# Reshaping a minibinder against a Nitrosocosmicus UspA-family protein

The target, a nucleotide-binding protein of the UspA family from Nitrosocosmicus: MNSRILTPVDGSENSMRSLDHASFLSSKLDSKLTILYVLEIPPFVYIQSQKLVNSIMSELEKEAKTILENAVNSTKKYDLEPETIFLEGQNVGSIIIDYIEKNNFDYVTIGSRGRGKFKHAILGSVSHRVLHHSKIPVLVVK

The starting binder, 90 residues long: SFLEYLRRVARRFARLLPELDGAEVVFRAENYIVALQPSPDPSLGPLSVELIARASDPEARREARRDAERLRREYGVQADARVDPDDDDQ

The two are predicted to dock like this:
Amino acid sequence: MNSRILTPVDGSENSMRSLDHASFLSSKLDSKLTILYVLEIPPFVYIQSQKLVNSIMSELEKEAKTILENAVNSTKKYDLEPETIFLEGQNVGSIIIDYIEKNNFDYVTIGSRGRGKFKHAILGSVSHRVLHHSKIPVLVVK
Amino acid sequence: SFLEYLRRVARRFARLLPELDGAEVVFRAENYIVALQPSPDPSLGPLSVELIARASDPEARREARRDAERLRREYGVQADARVDPDDDDQ
Repeated sequence: MNSRILTPVDGSENSMRSLDHASFLSSKLDSKLTILYVLEIPPFVYIQSQKLVNSIMSELEKEAKTILENAVNSTKKYDLEPETIFLEGQNVGSIIIDYIEKNNFDYVTIGSRGRGKFKHAILGSVSHRVLHHSKIPVLVVK
Repeated sequence: SFLEYLRRVARRFARLLPELDGAEVVFRAENYIVALQPSPDPSLGPLSVELIARASDPEARREARRDAERLRREYGVQADARVDPDDDDQ
């Protein structure tokens, strides 16, 4: 029975370090790795041009694809073939929690802000929300 | 049982978590938060488990202490109960 690991990424160095940890675990546990990117939809209330809104979204989607491609490439040194998932929405942490609950993951790996050994890290808002609501183990990577 | 699940999680990460730089495992149980990290004293084992209850919840604090003792005595897991400040992020 292969366990399933979810790793949200946002392209930051910390998220890529968390992906590297997840890839190590996936290799050692013979687990299936899923890389998730959540595109946070900007509040377009101050932009009246639909053409401009569409252009902004197109650029964000291209950046997301590049981030996911780089993430997949980073897992190749572990001989992995990860699944990639792209989601969009406004509350990134809630989207991640909903996705975890609906897809039966065994572990989640997320990045955070670290503070020395043996202490809880100071967390970004997305990571804090995931930790507050997750009922499955979350590997927190500084 | 939940404690058996917790023991299995601890065993699975015992050999792996020390090899992961800057990492700990955290998740929420019904009455407390569970945190696994490399042991600060390796003579007591490779991992340390903390069961973290809110300061304002006496029943959760009692359950965390009871479960930590059971983890040590019945399951051979280095575990302690801790109290967290009563701050609730909304």

The site combines a helix and a strand edge of the target. The binder's first helix and the loop after it lay Phe13, Leu16, Glu19 and Leu20 across a largely hydrophobic surface that includes the target's Phe24, Leu25, Leu29, Tyr107 and Leu139. The binder's first strand runs alongside the target's last, with Glu24 and Val26 making backbone hydrogen bonds to target Val140 and Val138. At the end of that pairing, binder Arg28 meets the backbone of target His132 and Ser134.

All structures and binding effects described here are computed, and none has been tested experimentally. Each variant is built on and compared with the baseline, the best design up to that point.

## L20Y/R28N

Binder Leu20, in the loop after the first helix, packs against target His21, Phe24, Leu25 and Leu139, while Arg28 hydrogen-bonds to the target backbone. Set against the baseline, L20Y/R28N is predicted to be a weaker binder and is dropped.

Tyr20 gains a hydrogen bond to target Asp20 but gives up Leu25 and Leu139, and binder Val9, Asp21 and Ala23 lose contacts too. Asn28 still finds backbone partners. Poorer hydrophobic packing is a plausible cause, though the two changes are not separated.

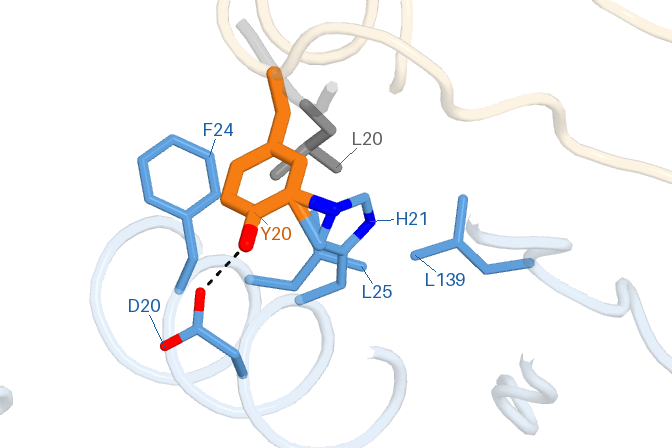
L20Y beside target Asp20, His21, Phe24, Leu25 and Leu139, with the old side chain gray, the new one orange and target residues blue. The close-ups each come from a single predicted structure, whose polar contacts are dashed; only those that persist from model to model count as bonds in the text.

## D88L

Asp88 lies in the binder's C-terminal tail and has no steady contact with the target. With D88L, the binder is expected to bind about as tightly, and the baseline stays. Leu88 finds no lasting partner either, so the added hydrophobic surface presumably has nothing to bury against.

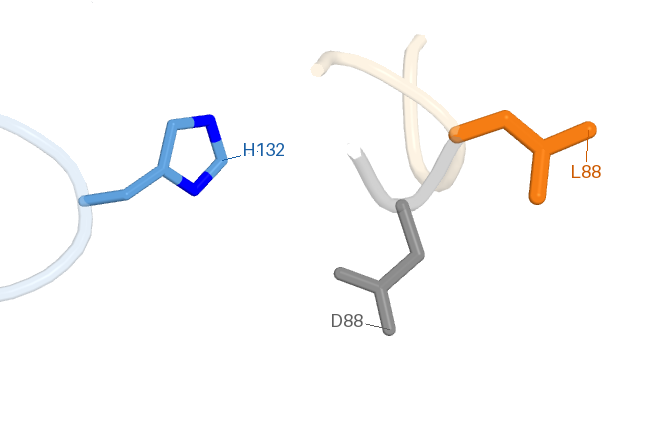
D88L, shown with target His132.

## V26Y

Binder Val26 sits in the paired strand, its backbone bonded to target Val138 and its side chain against Leu131 and Val140. For binding, V26Y is predicted to be detrimental, and it is not kept.

Tyr26 preserves those contacts, but binder Leu20 loses target Leu139. Target Lys119 gains a salt bridge with binder Glu50 while coming close to the like charge of binder Arg82. The larger ring may be shifting how the binder sits.

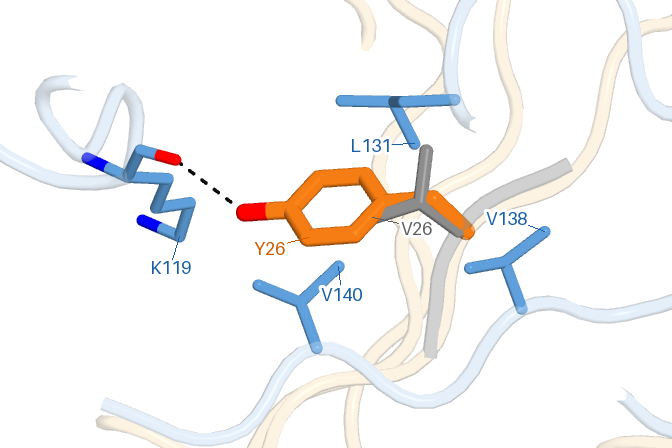
V26Y with target Lys119, Leu131, Val138 and Val140.

## R12E/A29K

Arg12, on the binder's first helix, packs on target Leu29 and hydrogen-bonds to Tyr107. Ala29, in the binder's first strand, makes no steady contact. The prediction for R12E/A29K is that binding goes up, and this variant becomes the baseline.

Glu12 keeps both interactions and also packs against Tyr107, whose hydroxyl is a natural partner for a carboxylate. Lys29 stays clear of the target, and binder Val25 loses target Pro137. The visible gain is at position 12, but the improvement can only be assigned to the pair.

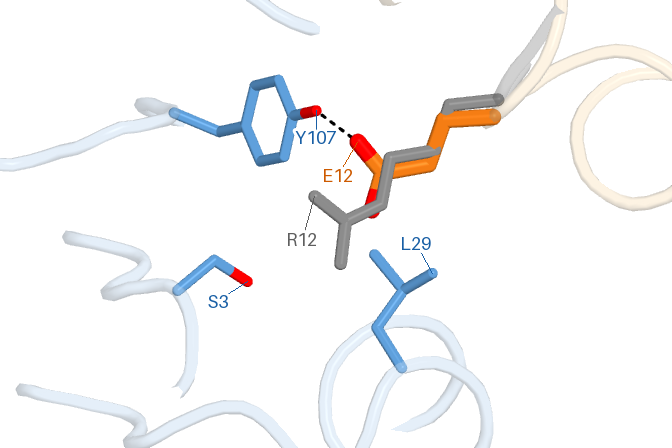
R12E with target Ser3, Leu29 and Tyr107.

## E19Y

Glu19 ends the binder's first helix and rests against target Phe24. Modelled binding worsens sharply with E19Y, so glutamate stays.

Tyr19 still packs on Phe24, and the binder's Phe27 and Arg28 even regain contacts with target Ile136 and Ser134. These contacts do not explain the loss. An aromatic neighbour on the target is no guarantee that a second ring will help.

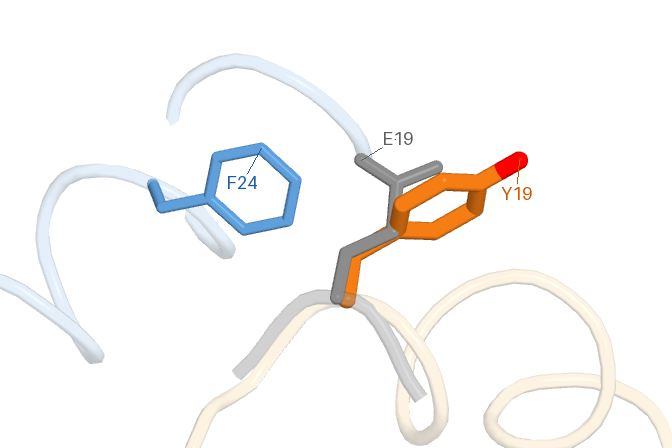
E19Y next to target Phe24.

## L20Y/V26L

Binder Leu20 covers the patch around target Leu25 and Leu139, and in this baseline Val26 packs on Leu131 while pairing with Val138. The L20Y/V26L variant comes out as a far weaker predicted binder and is discarded.

The complex cannot be placed with confidence, so there are no new contacts to interpret. Disturbing the loop's packing and a strand-favouring valine together may be too much, but their shares are unknown.

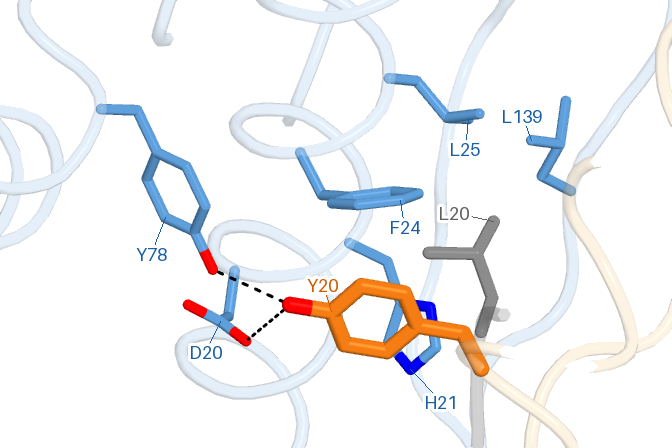
L20Y with target Asp20, His21, Phe24, Leu25, Tyr78 and Leu139.

## E19D/Q90E

Binder Glu19 lies on target Phe24, whereas Gln90, the binder's last residue, has no regular partner. With E19D/Q90E, binding is expected to be much looser, and neither change is kept.

Asp19 still touches Phe24, Glu90 only grazes target His128, and binder Val25 and Phe27 pick up target Pro137 and Ile136. Nothing here accounts for so large a drop. Given E19Y, I suspect position 19, though this pair cannot establish that.

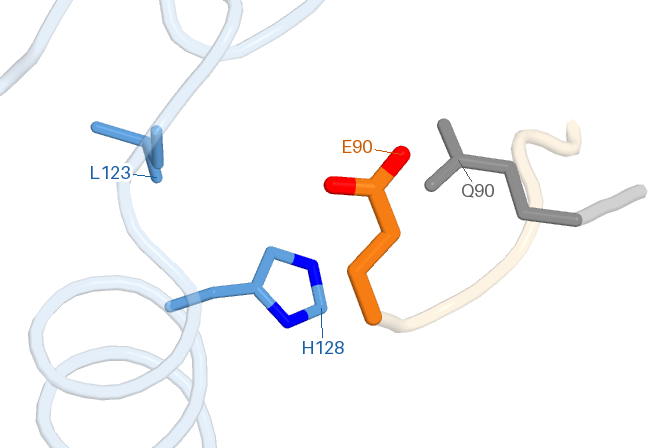
Q90E with target Leu123 and His128, the old binder superimposed on the new pose.

## P18L/E24L

Pro18, near the end of the binder's first helix, makes no steady target contact. Binder Glu24 pairs through its backbone with target Val140. P18L/E24L is predicted to be strongly detrimental to binding and is set aside.

No reliable pose emerges. The proline may help shape the turn from helix to strand, which would matter without any direct contact, but it is not changed on its own.

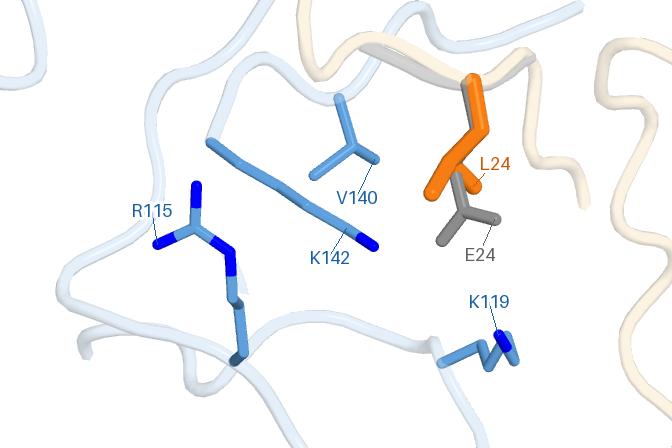
E24L with target Arg115, Lys119, Val140 and Lys142.

## V26W

Binder Val26, against target Leu131 and bonded to Val138, now becomes the largest aromatic residue. For V26W, predicted binding is down, and valine stays.

Trp26 keeps those contacts and reaches target Val140, while binder Glu24 forms a salt bridge with target Lys142. The added contacts do not explain the result. Taken with V26Y, it suggests that a compact, β-branched side chain suits this strand position better than a ring.

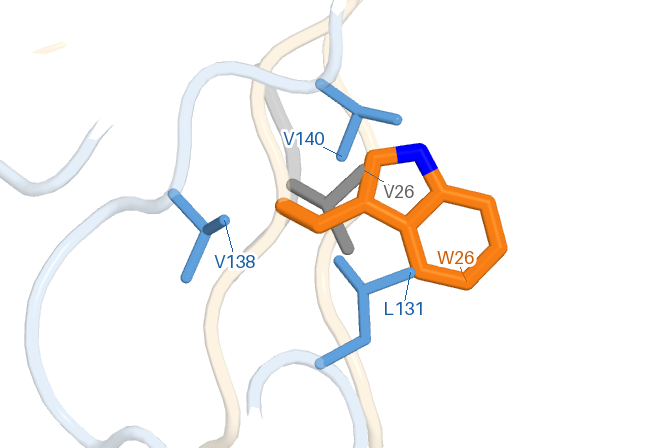
V26W with target Leu131, Val138 and Val140.

## F13G

Phe13 projects from the binder's first helix onto target Leu25 and Tyr107. Computed binding deteriorates severely with F13G, and the change is rejected.

The model no longer settles on a trustworthy arrangement. Glycine removes the whole ring and is also a poor helix former, so it probably costs both the packing and the stability of the helix that presents it.

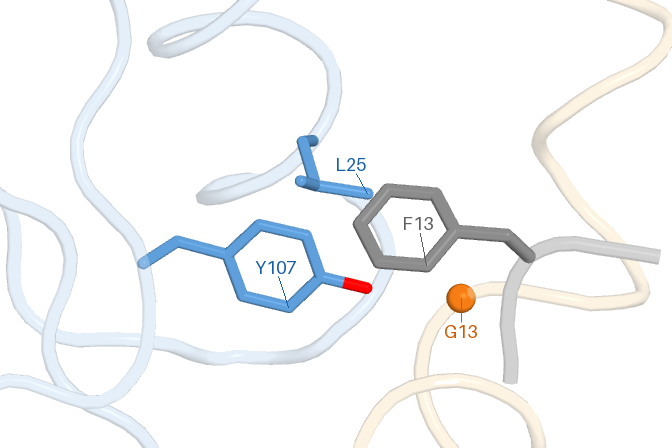
F13G with target Leu25 and Tyr107.

## F27M

Phe27, in the binder's paired strand, packs on target Pro137. Compared with the baseline, F27M is predicted to be a much stronger binder, and it becomes the new baseline, carrying R12E/A29K with it.

Met27 packs on the same proline, and neighbouring Arg28 gains a hydrogen bond to the backbone of target Leu131. A flexible, unbranched side chain may let this end of the strand seat better than a rigid ring does. The contact changes are modest for such a gain, but this substitution alone produces it.

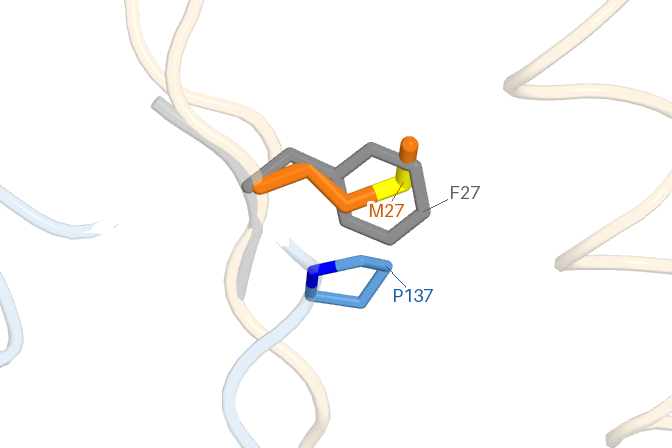
F27M against target Pro137.

## E12Q/D21E

Binder Glu12 packs on target Leu29 and Tyr107 and hydrogen-bonds to the tyrosine. In the binder's loop, Asp21 uses its backbone to bond to target His21. With E12Q/D21E, the binder should bind about as tightly according to the prediction, so the baseline stands.

Both new residues reproduce the old contacts. Glutamine offers the same reach and can still hydrogen-bond, which suggests that a negative charge is not essential at position 12.

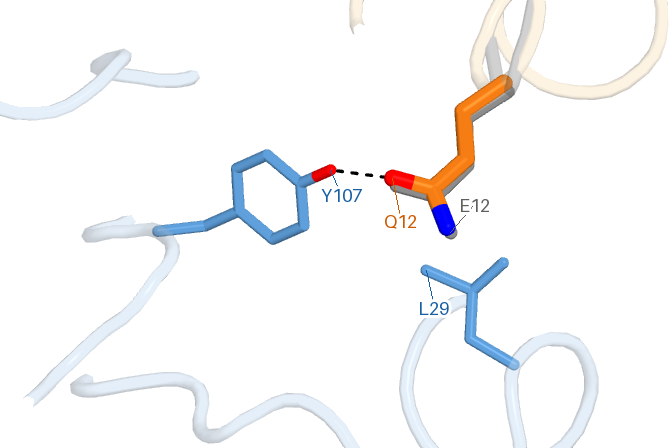
E12Q with target Leu29 and Tyr107.

## L17I

Leu17, in the binder's first helix, only brushes target Leu139. L17I is predicted to harm binding and is not adopted.

Ile17 has no steady target contact, and binder Leu20 and Ala23 both lose Leu139 as well. Leu17 probably supports the packing of the adjacent loop, a job that an isomer branched closer to the backbone does less well.

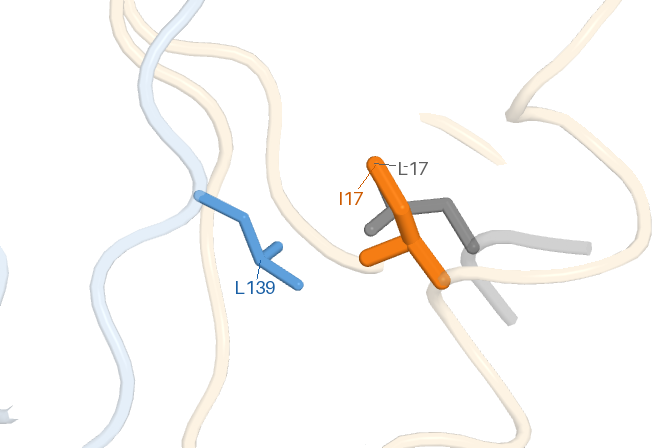
L17I near target Leu139.

## F13L/L17E

Both changes fall on the binder's first helix, where Phe13 touches target Leu25 and Tyr107 and Leu17 lies at the edge of Leu139. With F13L/L17E, predicted binding is far down, and the pair is dropped.

Leu13 retains only Tyr107, and Glu17 makes no steady contact. Binder Leu20 loses target Leu25 and Leu139, and binder Tyr5 loses Pro137, despite new contacts from binder Val25 and Arg28. A smaller side chain and a new charge could each loosen this hydrophobic cluster.

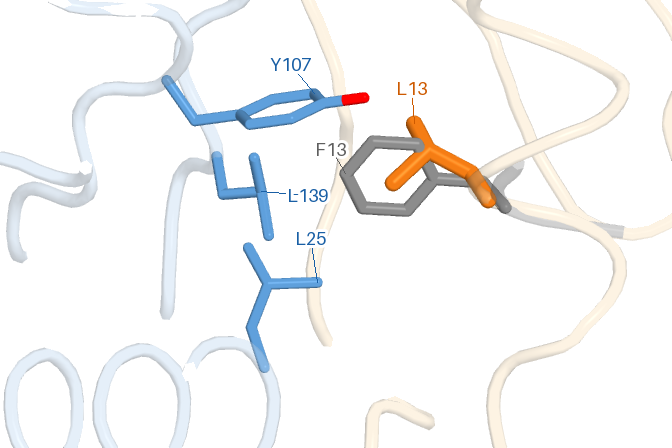
F13L with target Leu25, Tyr107 and Leu139.

## E24V/R28N

Binder Glu24 pairs with target Val140. Arg28 now packs on and hydrogen-bonds to target His132, and also bonds to the backbone of Leu131 and His132. Modelled binding holds with E24V/R28N, leaving the baseline in place.

Val24 keeps the strand pairing and adds packing on target Phe118, while Asn28 bonds to the backbone of Leu131 and Ser134. Binder Asp21 and Gly22 lose their hydrogen bonds to the target, so gains and losses may cancel. That Asn28 is tolerated here points toward Tyr20 as the trouble in L20Y/R28N, although the backgrounds differ.

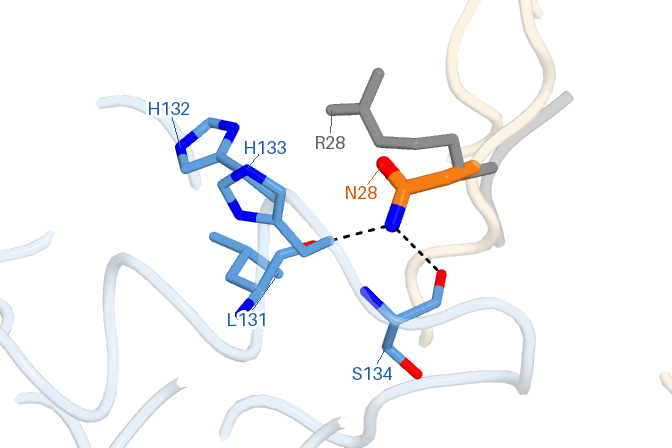
R28N with target Leu131, His132, His133 and Ser134.

## F13H/E24L

Binder Phe13 spans target Leu25 and Tyr107, and Glu24 holds the backbone of target Val140. Against the baseline, F13H/E24L is a far weaker binder in the prediction and is not retained.

His13 keeps Tyr107 but loses Leu25, and binder Val9 and Glu12 lose packing too. Leu24 stays paired and packs on target Phe118 and Val140, while binder Asp84 gains a salt bridge to target Lys119. Since the losses cluster on the helix, the smaller, more polar ring is the likelier cause, though it is not isolated.

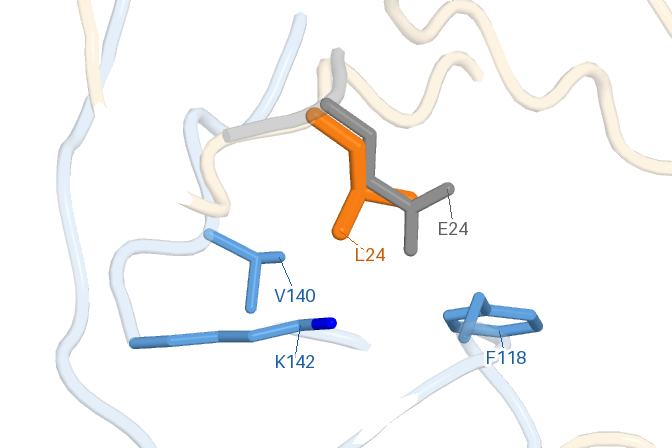
E24L with target Phe118, Val140 and Lys142.

## E12R

This change returns binder Glu12, which lies against target Leu29 and Tyr107, to the starting arginine. With E12R, the binder is expected to bind about equally well, and Glu12 remains in the baseline.

Arg12 keeps the Leu29 packing and the Tyr107 hydrogen bond, losing only the packing on the tyrosine. Acidic, neutral and basic residues have now all served here, so reach and hydrogen bonding seem to matter more than charge. This also cautions against crediting the earlier R12E/A29K gain to glutamate alone.

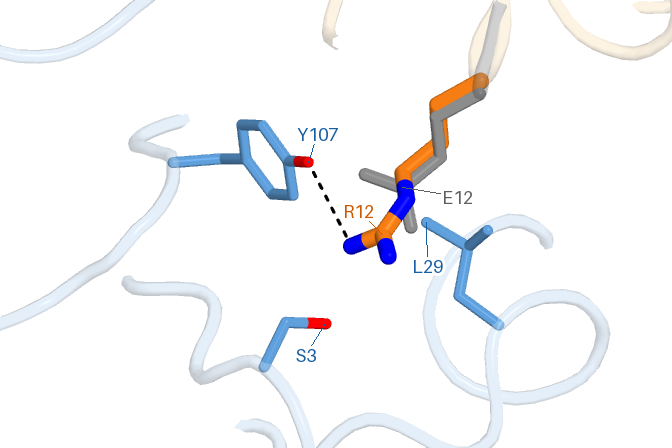
E12R with target Ser3, Leu29 and Tyr107.

## D21V

Binder Asp21 contacts target His21 through a backbone hydrogen bond. D21V is predicted to be neutral for binding and is not carried forward. Val21 makes the same bond. As with glutamate at this position, the side chain probably matters little because the main chain supplies the interaction.

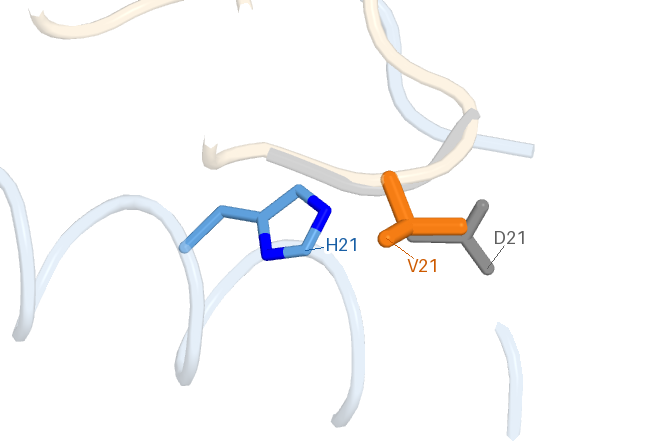
D21V next to target His21.

## F13Y/E19D

Binder Phe13 packs on target Leu25 and Tyr107, and Glu19 on target Phe24. For F13Y/E19D, computed binding falls steeply, and the baseline is unchanged.

There is no dependable pose to inspect. The tyrosine hydroxyl may be awkward to bury, and aspartate shortens the side chain facing Phe24. Both positions fare badly in other variants, so either could be responsible.

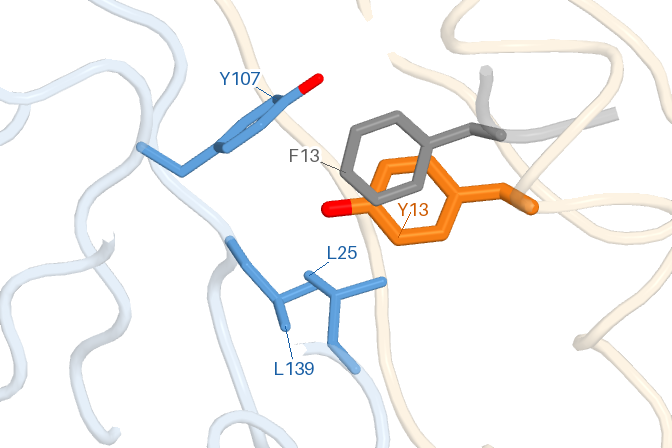
F13Y with target Leu25, Tyr107 and Leu139.

## The resulting design

The best design overall is R12E/F27M/A29K: SFLEYLRRVAREFARLLPELDGAEVVMRKENYIVALQPSPDPSLGPLSVELIARASDPEARREARRDAERLRREYGVQADARVDPDDDDQ

It is predicted to bind far better than the starting design, and its interface is modelled with confidence.

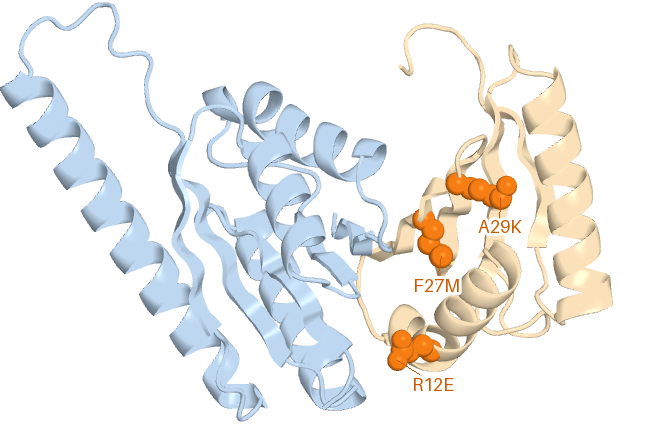
The whole final complex, with the target pale blue, the binder pale orange and the side chains that differ from the start as orange spheres.

## What this target wants from a binder

The predictions favor a hydrophobic helix face and loop over the target's Phe24, Leu25, Leu29, Tyr107 and Leu139. On the binder, that means phenylalanine at 13 and leucine at 20, apparently supported by Leu17. Leu16 also packs here, and Tyr5 and Val9 cover target Pro137, but these are never varied. Glutamate is preferred at 19, for reasons the contacts leave unclear. Position 12 accepts glutamate, glutamine or arginine, each able to hydrogen-bond to target Tyr107.

They also favor an intact backbone pairing of binder positions 24 and 26 with target Val140 and Val138. Position 26 does best with compact valine, and 27 with methionine against target Pro137, the clearest gain from a single change. At 28, a hydrogen-bond donor reaches the target backbone near Leu131, either arginine or, alongside Val24, asparagine. Binder positions 21 and 88 tolerate the substitutions tried.

The models argue against large rings at binder positions 19 and 26, glycine at 13 and isoleucine at 17. With less certainty, because they appear only in pairs, they also disfavor Tyr20, Asp19, the other replacements at 13 and 17, and the loss of Pro18. Extra contacts on the periphery repeatedly fail to improve predicted binding, so the central hydrophobic packing and the strand pairing should be protected first.